Biochemist: The target is a DUF305 domain-containing protein from Comamonadaceae: MSTPTCTASNAAYAQANAKMHQDMAVPLTGDADVDFLAGMIPHHQGAVDMAEVVLKYGKDPKVKKLAQDIVAAQKKEIAIMQAWLAEKKASK

The starting design is an 85-residue minibinder: SSEEDILRFLSLFDENEEEMKRIMRRLKKAGFLSPESAYRVVERIFERVARENRELFRRLPFSKEIIRNYIRLTANYLRRVVENQ

Computed backbone of the complex, before any changes:
């Protein structure tokens, strides 16, 4: 009944999804800006991790090209969100 | 503003992307392209860009951890681009 986990890509996708879920499970502060940043950073990291899986194991050049574009954009967004979250925590 | 400084940092990194890929292609041909060697390539270029832009880098709202993570993500991205060419 369970999904096979004998392929390397199955294990890699499962690991990325589990890590994303764990990292997104932080308590909400009630500050919508802070909560967005704190949740969206791990959500983006999960997307990057999944893109890395298909770049390693995938065969379809269209899907791999999309994955490359996702990483290119979302790594920049992660840096921005991390900086803004740190700024908000520093402003007391 | 910090927004302008962040955008300038990202632009500077993008401007050096072709040089980083060229170096990684040479490493790939020689059999030395790895997550570790890709990281060192991007880290070296980052250090040069930082030296050339000291005032900007002093103002950036980036911790050491944010910068290391951006270098790591960039290195992984460029390595995969080169590997898929």
């Amino acid at each position: 009944m369970s999904t096979p986990t004998c392929t390397a890509s199955n294990a890699a996708y499962a690991q990325a999804n589990a890590k994303m879920h764990q990292d997104m499970a932080v308590p909400l502060t009630g500050d919508a800006d802070v909560d967005f940043l704190a949740g969206m950073i791990p959500h983006h990291q999960g997307a990057v991790d999944m893109a890395e899986v298909v770049l390693k194991y995938g065969k379809d050049p269209k899907v791999k090209k999309l994955a490359q574009d996702i990483v290119a954009a979302q790594k920049k967004e992660i840096a921005i969100m991390q900086a803004w979250l740190a700024e908000k925590k520093a402003s007391k | 503003s910090s927004e302008e400084d962040i955008l300038r940092f990202l632009s500077l990194f993008d401007e050096n992307e072709e040089e980083m890929k060229r170096i990684m292609r040479r490493l790939k041909k020689a059999g030395f392209l790895s997550p570790e060697s890709a990281y060192r390539v991007v880290e070296r270029i980052f250090e040069r860009v930082a030296r050339e832009n000291r005032e900007l880098f002093r103002r950036l709202p980036f911790s050491k951890e944010i910068i290391r993570n951006y270098i790591r993500l960039t290195a992984n991205y460029l390595r995969r681009v080169v590997e898929n060419q």

How does it sit?

Structural biologist: On binder helix 1, L10 rests against target K76 and I80, and D14 pairs with that lysine. A loop covers target A83, while helix 4 runs along target Q82, K75, V71 and L55. These structures and the outcomes that follow are predictions, with no affinity measurements behind them.

Biochemist: The first trial makes S2D, I66L and L73F, where the old residues graze target E87, touch Q82 and touch K75, respectively. How would it fare?

Structural biologist: Likely far worse than the start. F73 reaches target Q45, V48, K75 and I78, and L66 adds target A79 and A83, but binder Y70 loses its hydrogen bond to K75. The new packing may displace it.

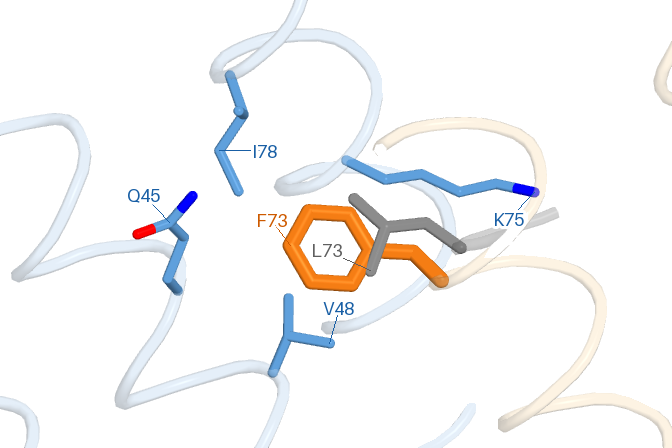
L73F beside target Q45, V48, K75 and I78, with the old side chain gray, the new orange and target residues blue. Only one of the repeated predictions is pictured each time, with dashes for its possible hydrogen bonds; the text goes by what most predictions agree on, which may be fewer bonds.

Biochemist: Are E3A, S63T and V81L bad news? E3 only brushes target W84, V81 brushes target Q68, and S63 has no lasting contact.

Structural biologist: No, the prediction is good news, and this becomes the current lead. A3 nestles against target I80 and W84, while T63 and L81 make only glancing contacts. Alanine plausibly suits that hydrophobic patch better than glutamate, though its contribution isn't isolated.

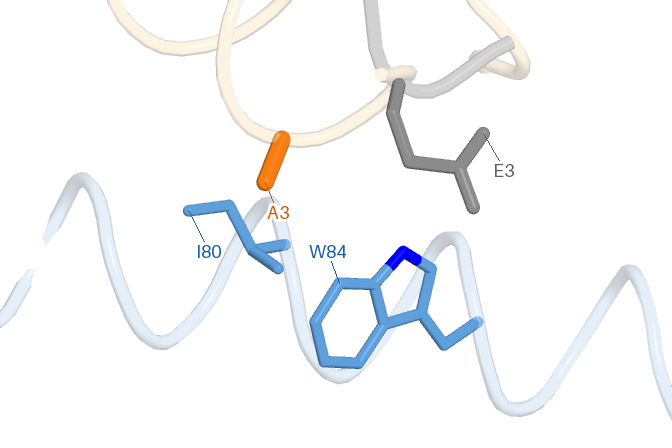
E3A beside target I80 and W84.

Biochemist: Would you expect S2D, A3E and Y70R to help? S2 now hydrogen-bonds to target W84, A3 sits on that patch, and Y70 lies against target K75 and K76.

Structural biologist: No, they should hinder engagement severely. No reliable pose emerges. Acids near a hydrophobic patch and arginine among lysines are both suspects.

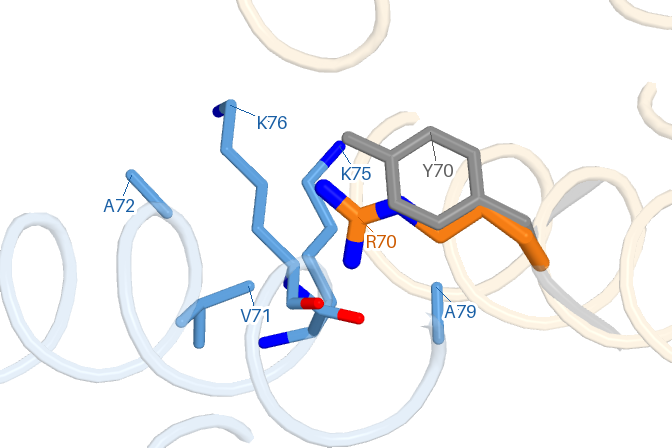
Y70R laid onto the earlier pose, with target V71, A72, K75, K76 and A79.

Biochemist: D14 forms salt bridges with target K75 and K76. Does D14E undermine the current lead?

Structural biologist: Yes, predicted binding falls. Both bridges survive, so the contacts don't explain it. Perhaps the longer, more flexible glutamate costs more to hold still.

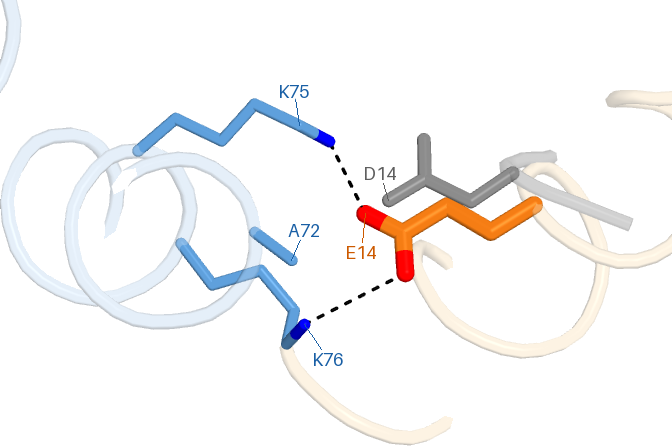
D14E near target A72, K75 and K76.

Biochemist: How would the binder fare with D14Y, facing those same lysines?

Structural biologist: Likely far worse, with no dependable pose. Tyrosine removes the charge and adds bulk, which suggests this spot needs a compact acid.

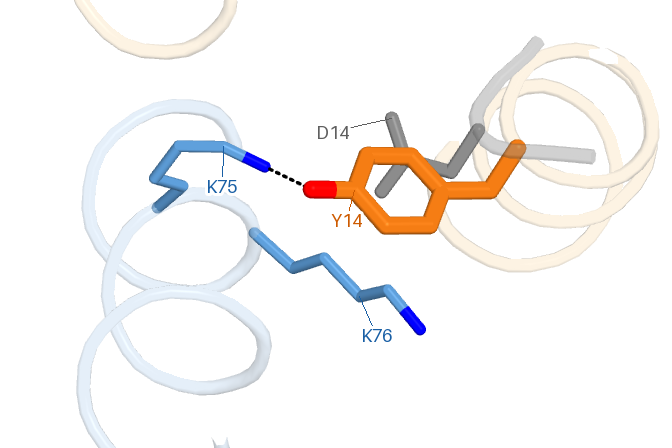
D14Y beside target K75 and K76.

Biochemist: Is D14W with I66S and T74N bad news? Besides D14's bridges, I66 covers target A79, Q82 and A83, and T74 hydrogen-bonds to target K75.

Structural biologist: Yes, very bad news in the prediction, which cannot place the binder confidently. Losing the acid and shrinking a hydrophobic side chain could both contribute.

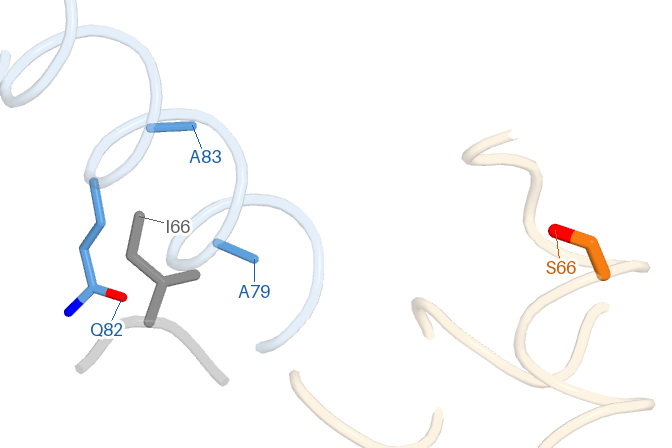
I66S laid onto the earlier pose, with target A79, Q82 and A83.

Biochemist: Should S2L, D14Y and R80L help? S2 bonds to target W84, D14 holds the lysine pair, and R80 lies against target K56.

Structural biologist: No, they should hinder it greatly, and the pose is again uncertain. D14Y alone is similarly damaging, so we learn little about either leucine.

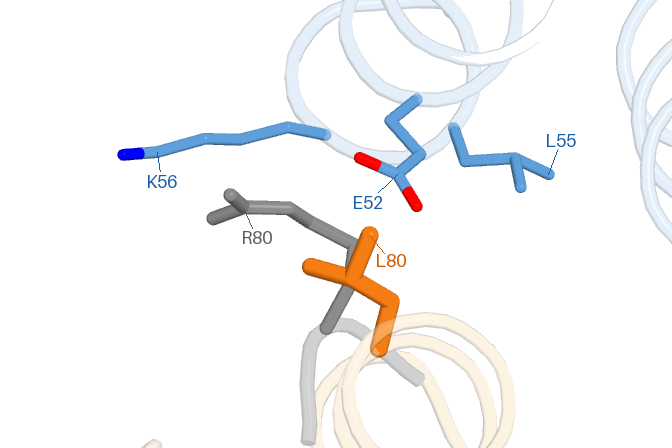
R80L near target E52, L55 and K56.

Biochemist: Does Y70Q, replacing the ring against target K75 and K76, undermine the current lead?

Structural biologist: Yes, it is predicted to undermine it badly. Q70 bonds to the backbone of target K75 and touches A79, while helix 1 trades its contacts with target W84 for others. The ring probably steadies the arrangement by lying along the lysines' hydrocarbon stems.

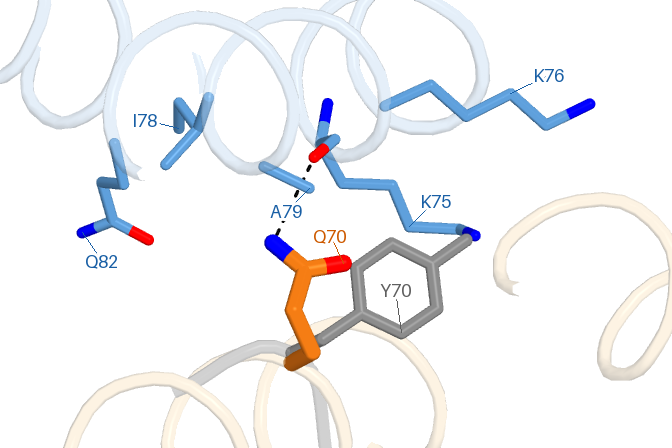
Y70Q among target K75, K76, I78, A79 and Q82.

Biochemist: How would L10A, P61S and N69H fare? L10 touches target K76, P61 meets target A83 and E87, and N69 skims target Q45, I78 and Q82.

Structural biologist: Likely far worse. H69 bonds to target Q45 and A10 still reaches K76, but S61 disengages and binder D14 loses its bridge to K75. Giving up proline's rigidity and leucine's bulk may loosen the fit.

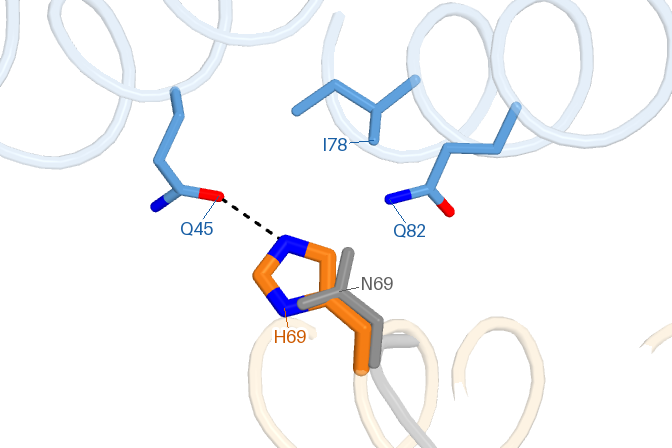
N69H beside target Q45, I78 and Q82.

Biochemist: Are S11D, N16S and R80I bad news? S11 grazes target K76, N16 has no steady partner, and R80 sits close to the target's likewise positive K56.

Structural biologist: No, good news for predicted binding, and all three join the current lead. D11 forms a salt bridge with target K76, binder I80 rests on target E52 and K56, and S16 stays uninvolved. Added attraction and relieved repulsion may both count.

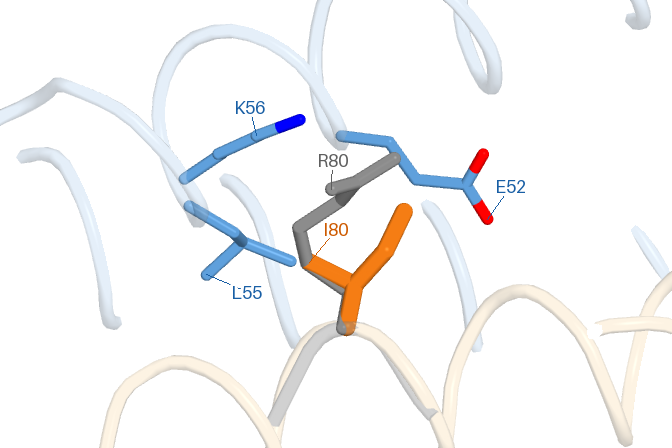
R80I beside target E52, L55 and K56.

Biochemist: Would A3F, L7E and I80N help? A3 touches target W84, L7 covers target K76 and I80, and binder I80 has that new packing.

Structural biologist: No, they should hinder engagement. F3 contacts target I80 and W84, but E7 finds no stable partner and N80 scarcely reaches target E52. Lost hydrophobic packing is a likely cause.

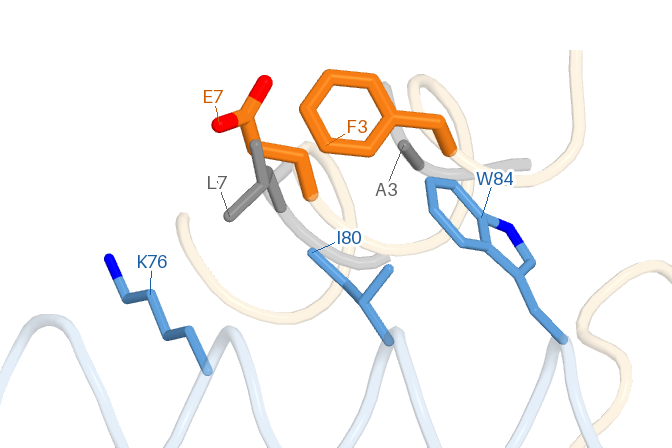
A3F and L7E near target K76, I80 and W84.

Biochemist: Do I6R, D11E and I66M undermine things? I6 touches target I80, D11 pairs with target K76, and I66 spans target A79, Q82 and A83.

Structural biologist: Yes, heavily, as modelled. R6 bridges to target E87, but E11 loses its bridge, M66 leaves target A79, and helix 1 releases target W84. A new salt bridge apparently cannot repay those losses.

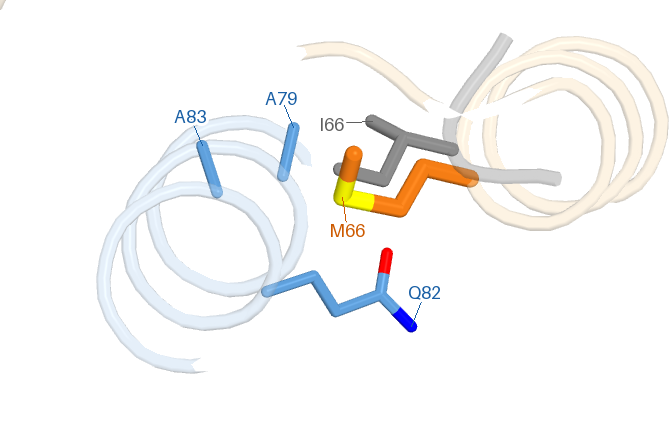
I66M beside target A79, Q82 and A83.

Biochemist: F32 sits in a binder loop with no steady target contact. How would F32R fare?

Structural biologist: Likely better, and it enters the current lead. R32 has no steady target contact either, so the interface doesn't explain the gain.

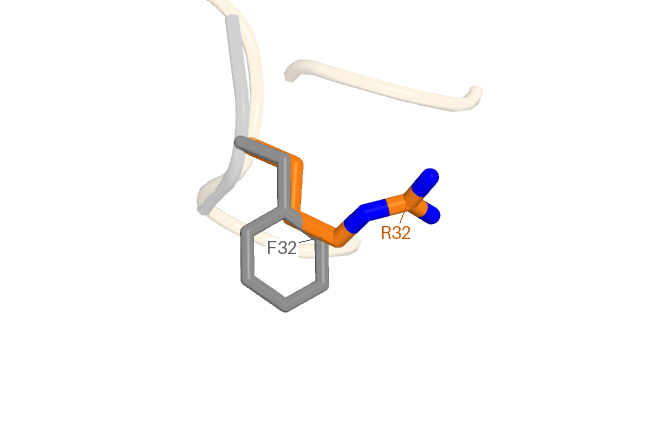
F32R, with no target residue near enough to draw.

Biochemist: Are A3E, L7F and P61Y bad news? The old residues touch target I80 and W84, K76 and I80, and A83, respectively.

Structural biologist: Yes, very bad news for expected binding. E3 keeps only target W84, F7 keeps only target I80, and Y61 loses contact. These larger side chains may fit the surface poorly.

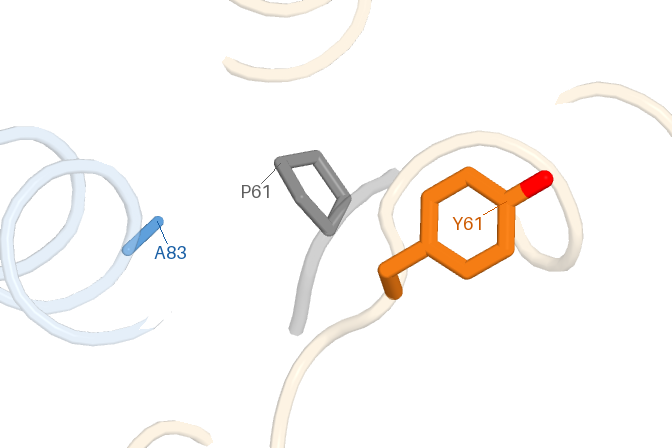
P61Y near target A83.

Biochemist: Would you expect I6D, E36R and Y70Q to help? I6 meets target I80, E36 on helix 2 lacks a target partner, and Y70 lies on the lysine pair, hydrogen-bonding to target K75.

Structural biologist: No, they should hinder it sharply. D6 puts a charge against hydrophobic target I80, R36 stays uninvolved, and Q70 makes only a bond to the backbone of target K75. Given its earlier trial, Y70Q could be enough to explain this.

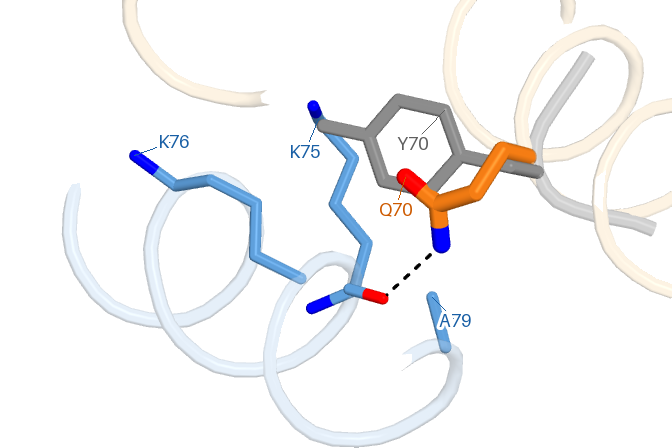
Y70Q beside target K75, K76 and A79.

Biochemist: Do L10F, I80V and N84R undermine the current lead? L10 touches target K76, binder I80 covers target E52, L55 and K56, and N84 also meets K56.

Structural biologist: Yes, they are predicted to weaken binding. F10 adds target A79 and I80, and R84 bonds to the backbone of target K56, but V80 loses target E52 and helix 1 leaves target W84. Phenylalanine might wedge that helix away, though no change is isolated.

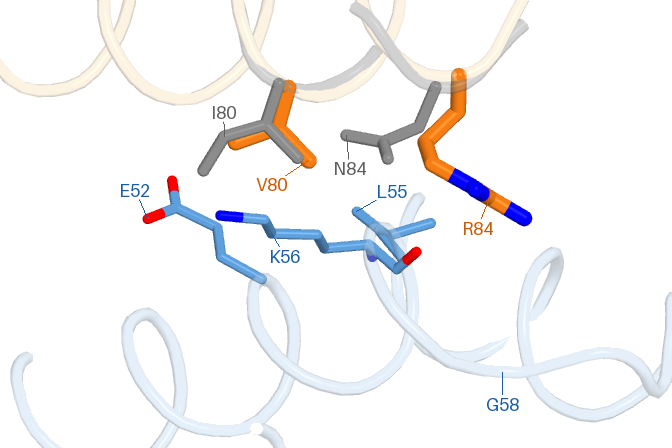
I80V and N84R near target E52, L55, K56 and G58.

Biochemist: Which design comes out best overall?

Structural biologist: The one carrying E3A, S11D, N16S, F32R, S63T, R80I and V81L. It has a confidently modelled interface and is predicted to bind far better than the start: SSAEDILRFLDLFDESEEEMKRIMRRLKKAGRLSPESAYRVVERIFERVARENRELFRRLPFTKEIIRNYIRLTANYLRILVENQ

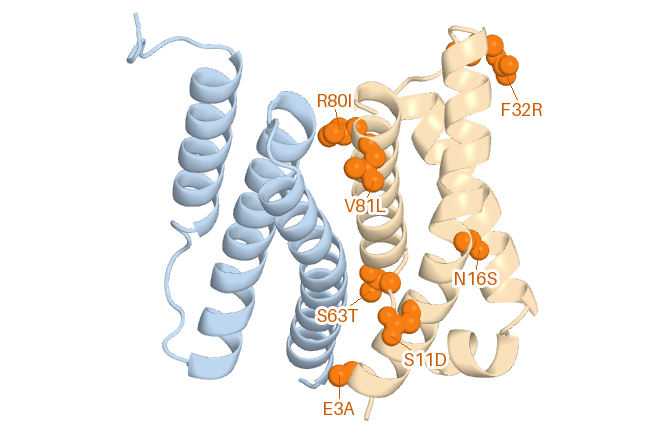
The whole final complex, target pale blue and binder pale orange, with side chains that differ from the start as orange spheres.

Biochemist: So what does this target want from a binder?

Structural biologist: The predictions favor surrounding target K75 and K76 with short acids at binder positions 11 and 14, a tyrosine ring at 70 and a hydrogen bond from T74. D14 and Y70 have the clearest support, because each is changed alone.

They also favor binder A3, I6 and L7 over the target's I80 and W84 patch, with S2 bonding to the tryptophan, and binder P61 and I66 around target A83. Near target L55 and K56, they prefer uncharged packing from binder Y77, I80 and L81.

They argue against lengthening the acids, replacing the ring, putting positive charge directly against the target's lysines, or making the hydrophobic contacts polar. New contacts don't appear to pay when helix 1 loses its packing on target W84.